# An antibody interface with a YdhG-like protein

The starting design is an antibody Fv whose heavy and light chains both rest against a bacterial YdhG-like domain-containing protein.

Target: MRLAELKTKPTQVSVEAFLDSVEHPVRRADGKALREMMERVTGEPAAMWGPSIIGFGTYHYRYASGHEGDMCRIGFSPRAANLVLYVGGFPDYEALLAKLGKHKLSKACLYLNKLADVDLGVLEEITRKSYAATQDINECPVC

Starting design: VH: QVQLVQSGAEVKKPGASVKVSCKAFGYNFTEHHMHWVRQAPGQGLEWVGWISFSGSYMNYAQKFQGRVTMTRDTSISTAYMELSRLRSDDTAVYYCARTHLENGALVIWGQGTMVTVSS VL: DIQMTQSPSSVSASVGDRVTIACRASESVFESLNWYQQRPGKAPQLLIYAASNLHSGVPSRFSGSGSGTDFTLTINSLQPEDFATYYCQQNEFFQQTFGGGTKLEIK

Binder residues carry the prefix H: (heavy) or L: (light), target residues carry none, and numbering is sequential along each chain. All structures and binding changes here are computed, not measured.

The heavy chain gathers around the target's loop residue Glu23, which hydrogen-bonds with H:His33 and H:Thr99 and lies against H:Phe53 and H:Leu101. In the light chain, L:Glu92 and L:Glu31 form salt bridges with Arg79 and Lys104, respectively. H:Tyr57 and L:Phe94 both meet Phe18 on a helix.

## The Glu23 loop and the Tyr111 strand

The first candidate has aspartate in place of H:His32, which only grazes Glu23. Predicted binding is greatly reduced, and no reliable bound structure emerges. Repulsion between the new carboxylate and Glu23 is a plausible cause.

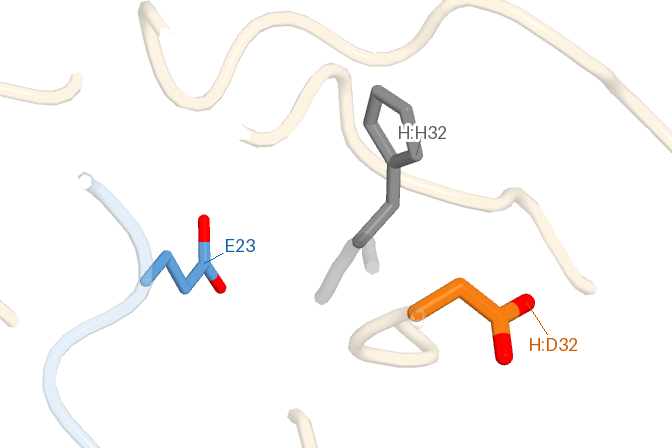
Aspartate in place of H:His32 near Glu23, with the old side chain gray, the new one orange and target residues blue. These views use one predicted model apiece and draw its polar contacts as dashes; the text follows the consensus of the predictions, so the two can differ.

Next comes valine in place of L:Phe30, whose ring lies against Ser106 and Tyr111. This candidate is superior by the score and becomes the template, the design on which further substitutions are made. Valine keeps the Tyr111 contact, and L:Ser28 gains a hydrogen bond to Ser106. The smaller hydrophobic side chain may let the loop settle closer.

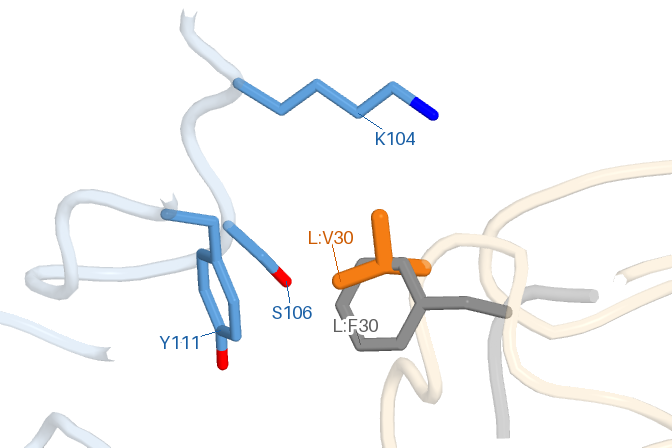
Valine in place of L:Phe30, with Lys104, Ser106 and Tyr111.

Glutamine in place of H:Ser52 is paired with methionine in place of H:Asn59; the original residues just brush Ser21 and Pro51, respectively. The pair is predicted to destabilize the complex severely. The binder cannot be placed with confidence, so crowding by either longer side chain is only a guess.

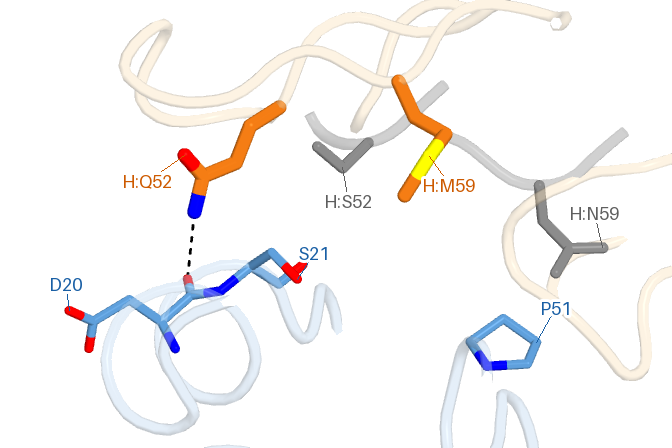
Glutamine in place of H:Ser52 and methionine in place of H:Asn59, with Asp20, Ser21 and Pro51.

Another candidate puts asparagine in place of H:His33, which contacts Glu23, and leucine in place of H:Glu102, which hydrogen-bonds to His24. It is far inferior to the template by the score, and its bound position is uncertain. Leucine's side chain cannot form that hydrogen bond, though losing the histidine ring could matter as much.

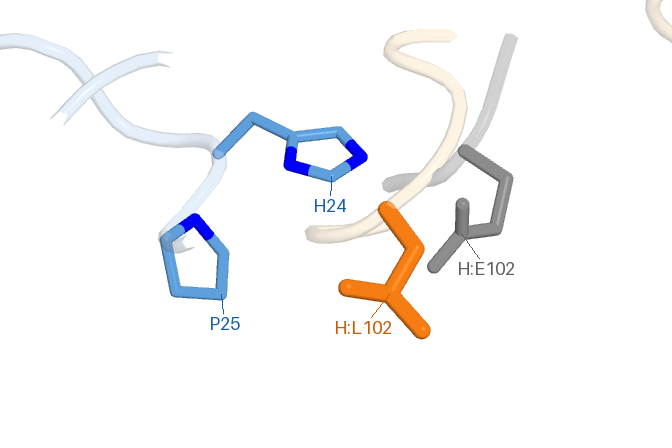
Leucine in place of H:Glu102, with His24 and Pro25.

Threonine in place of H:His33, again beside Glu23, comes with glutamine in place of L:Ser28, the partner of Ser106. Predicted binding is sharply reduced, leaving no dependable structure. Both candidates lacking H:His33 fare badly, which suggests that its ring matters, but neither isolates it.

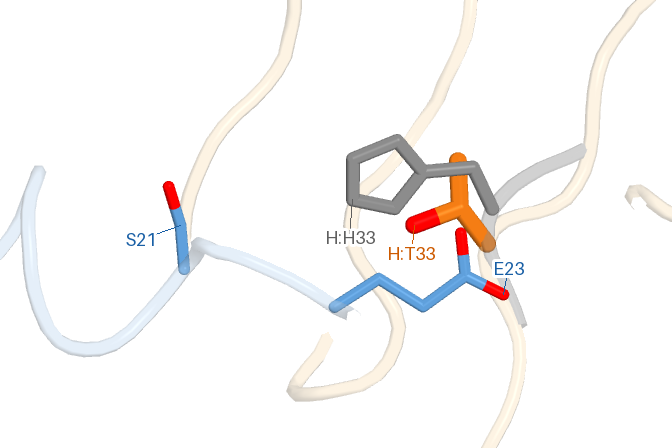
Threonine in place of H:His33, with Ser21 and Glu23.

## Arg79 and the target's C-terminus

Glutamate is tried in place of L:Phe93, which in the template rests on Pro141 and Cys143. By the score, the result is far inferior. Glutamate scarcely reaches Arg79, and neighboring L:Glu92 loses a hydrogen bond to Asn82. A nearby positive charge apparently cannot compensate for the lost aromatic packing.

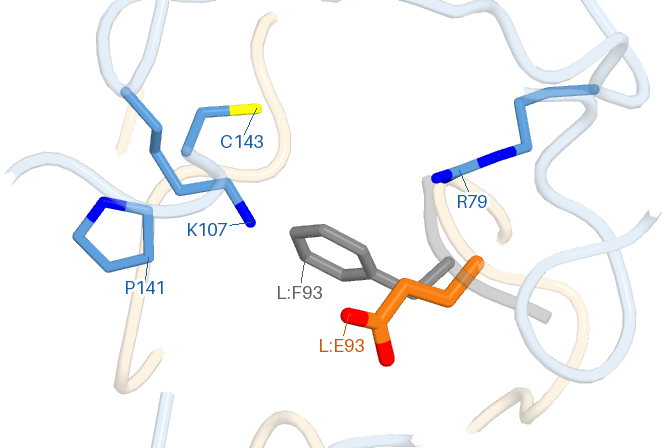
Glutamate in place of L:Phe93, with Arg79, Lys107, Pro141 and Cys143.

The next candidate has aspartate in place of H:His100, which has no lasting target contact, and arginine in place of L:Glu27, which skims Lys107 and Pro141. Predicted binding is improved, and both substitutions enter the template. Arginine lies along Val142 and hydrogen-bonds to the backbone of Pro141 and Cys143, while aspartate finds no steady partner. Among other shifts, H:Phe53 gains contact with Arg28 and L:Ser28 loses its bond to Ser106. Arginine's reach and hydrogen-bond donors offer a likely explanation, although an indirect effect of aspartate remains possible.

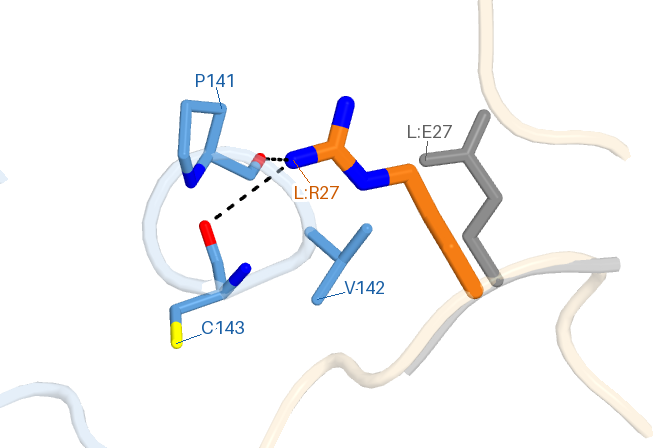
Arginine in place of L:Glu27, with Pro141, Val142 and Cys143, the old binder overlaid on the new pose.

Aspartate in place of L:Glu92 shortens a side chain that pairs with Arg79 and hydrogen-bonds to Asn82. Predicted binding is essentially unchanged, so the template keeps glutamate. The salt bridge survives, and a new bond to Tyr111 may offset those lost to Asn82 and between L:Arg27 and Cys143.

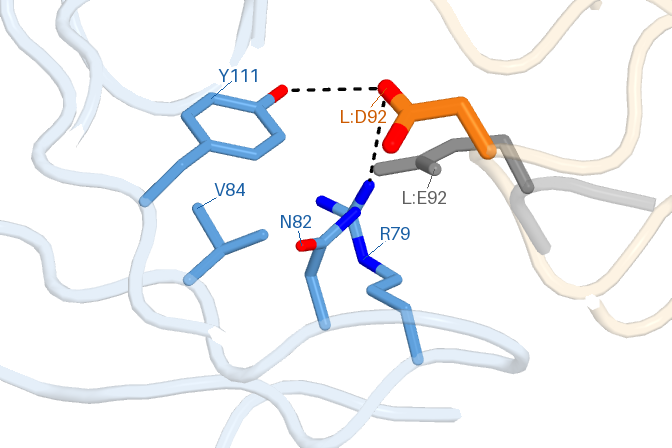
Aspartate in place of L:Glu92, with Arg79, Asn82, Val84 and Tyr111.

## Around Ser21 and Arg79

Asparagine in place of H:Ser52, which lightly touches Ser21, accompanies proline in place of H:Phe53, which covers Ser21, Glu23 and Arg28. Together they are predicted to destabilize the complex greatly, and no trustworthy arrangement results. Proline may distort the loop; alternatively, as the earlier glutamine suggests, H:52 may have little spare room.

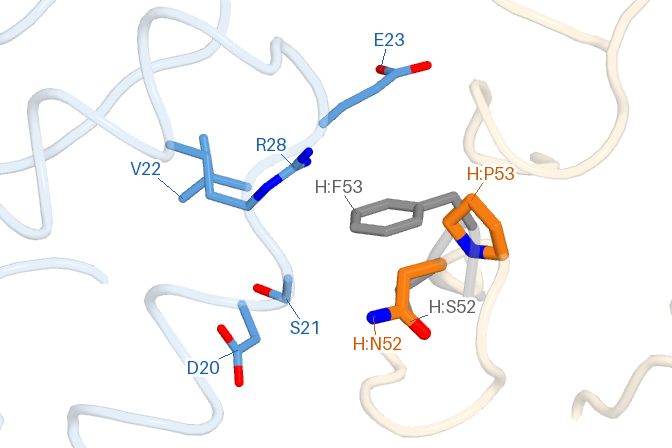
Proline in place of H:Phe53 and asparagine in place of H:Ser52, with Asp20 through Glu23 and Arg28.

Glutamate in place of L:Phe93 returns on the current template, where the ring contacts Arg79 and Cys143. Predicted binding is reduced. Glutamate again only grazes Arg79, while L:Glu92 loses its bond to Asn82 and L:Arg27 its bond to Cys143. The ring may help position these neighbors.

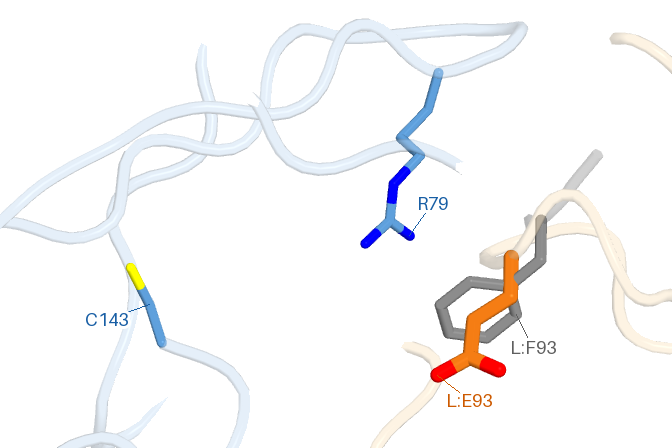
Glutamate in place of L:Phe93, with Arg79 and Cys143.

A further candidate has asparagine in place of H:Ser54, which lacks a steady contact, and serine in place of H:Thr99, which hydrogen-bonds to Glu23. It proves superior by the score and becomes the template. Asparagine reaches the backbone of Asp20 with a hydrogen bond, serine preserves the bond to Glu23, and H:Phe53 gains Val22, although some contacts elsewhere lapse. The added bond may explain the gain, but neither substitution is tested alone.

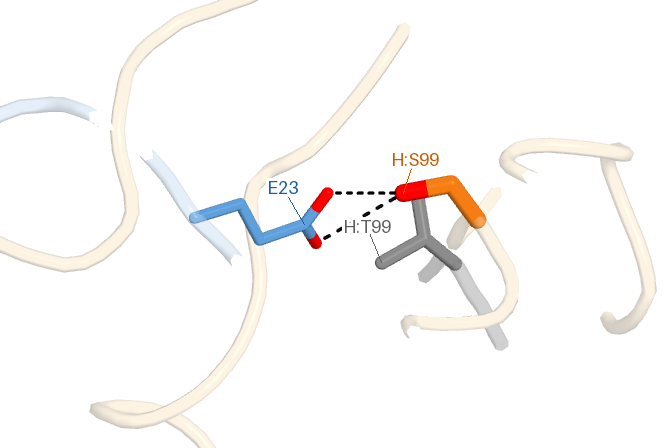
Serine in place of H:Thr99, with Glu23.

Glutamate in place of H:Leu101, which lies against Glu23 and His24, is combined with isoleucine in place of L:Phe93, which rests on Cys143. The combination is predicted to destabilize the complex. Glutamate keeps leucine's contacts but brings negative charge beside Glu23, while isoleucine hardly reaches Cys143. Either could be responsible.

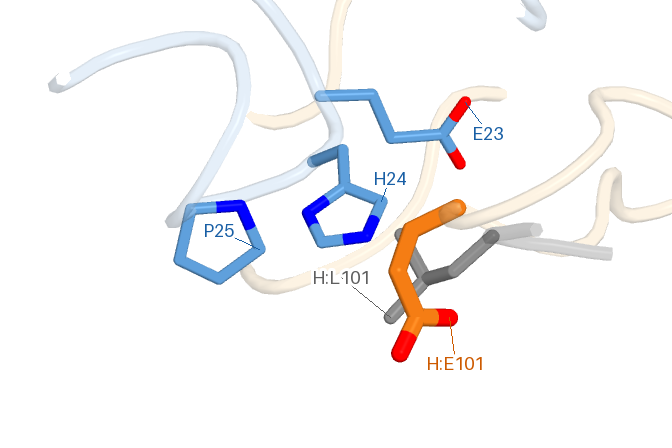
Glutamate in place of H:Leu101, with Glu23, His24 and Pro25.

Tyrosine in place of H:His32, at the fringe of Glu23, comes with phenylalanine in place of L:Glu92, the partner of Arg79 and Asn82. This candidate is inferior by the score. Tyrosine remains peripheral; phenylalanine keeps the backbone hydrogen bond to Arg79 and meets Tyr111, but gives up the salt bridge and the Asn82 bond. H:Asn54 also releases Asp20. These polar losses probably outweigh the added packing.

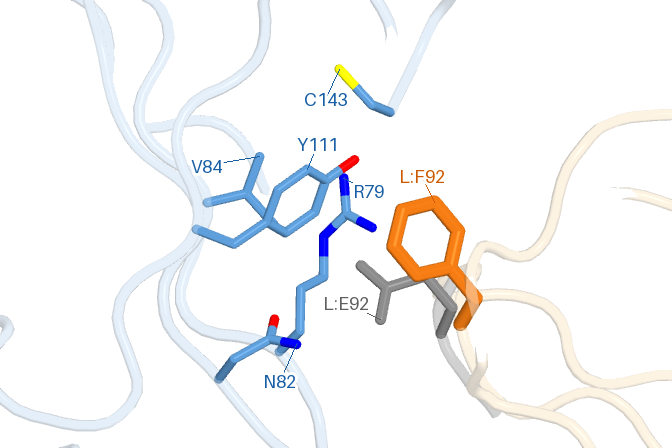
Phenylalanine in place of L:Glu92, with Arg79, Asn82, Val84, Tyr111 and Cys143.

Glutamine in place of H:Phe53 removes a ring spanning Asp20 through Glu23 and Arg28. Predicted binding is about the same, and the template keeps phenylalanine. Glutamine touches Ser21 and hydrogen-bonds to the backbone of Asp20 and Val22, while H:Asn54 loses its own bond to Asp20. Exposed backbone seems to let polar contacts stand in for packing.

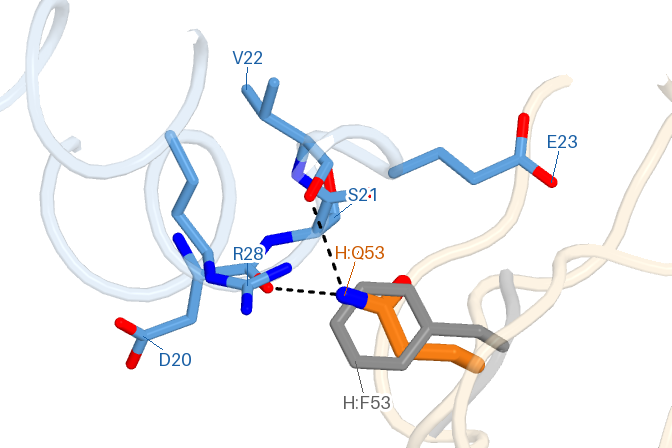
Glutamine in place of H:Phe53, with Asp20 through Glu23 and Arg28.

## The whole interface

The best design, far superior to the start by the score, carries H:Asn54, H:Ser99, H:Asp100, L:Arg27 and L:Val30, and its interface is predicted with confidence.

Final design: VH: QVQLVQSGAEVKKPGASVKVSCKAFGYNFTEHHMHWVRQAPGQGLEWVGWISFNGSYMNYAQKFQGRVTMTRDTSISTAYMELSRLRSDDTAVYYCARSDLENGALVIWGQGTMVTVSS VL: DIQMTQSPSSVSASVGDRVTIACRASRSVVESLNWYQQRPGKAPQLLIYAASNLHSGVPSRFSGSGSGTDFTLTINSLQPEDFATYYCQQNEFFQQTFGGGTKLEIK

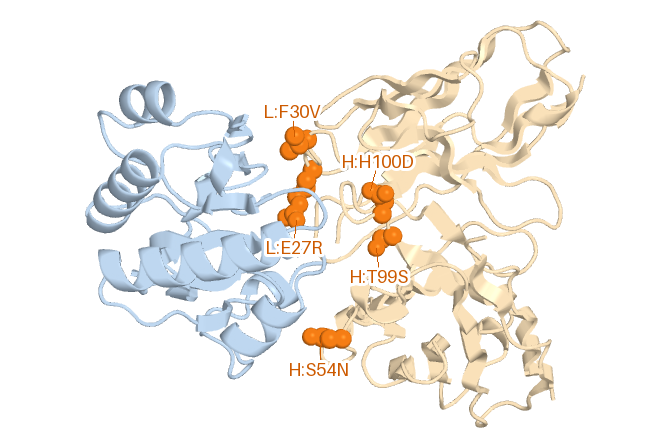
The final complex, with the target pale blue, the binder pale orange and side chains that differ from the start as orange spheres.

From Asp20 to His24, the predictions favor hydrogen bonds supported by packing: histidine at H:33, a small hydroxyl at H:99, leucine at H:101, glutamate at H:102 and asparagine at H:54, although these preferences rest on paired substitutions. H:53 accepts phenylalanine or glutamine. The aromatic H:Tyr57 and L:Phe94 cover Phe18, with alternatives untested.

In the light chain, they favor an acid at L:92 facing Arg79, phenylalanine at L:93 against Cys143, compact valine at L:30 against Tyr111, and probably arginine at L:27 near the C-terminus. They argue against acids at H:32 and L:93 and, less certainly, against an acid at H:101, larger residues at H:52 and proline at H:53.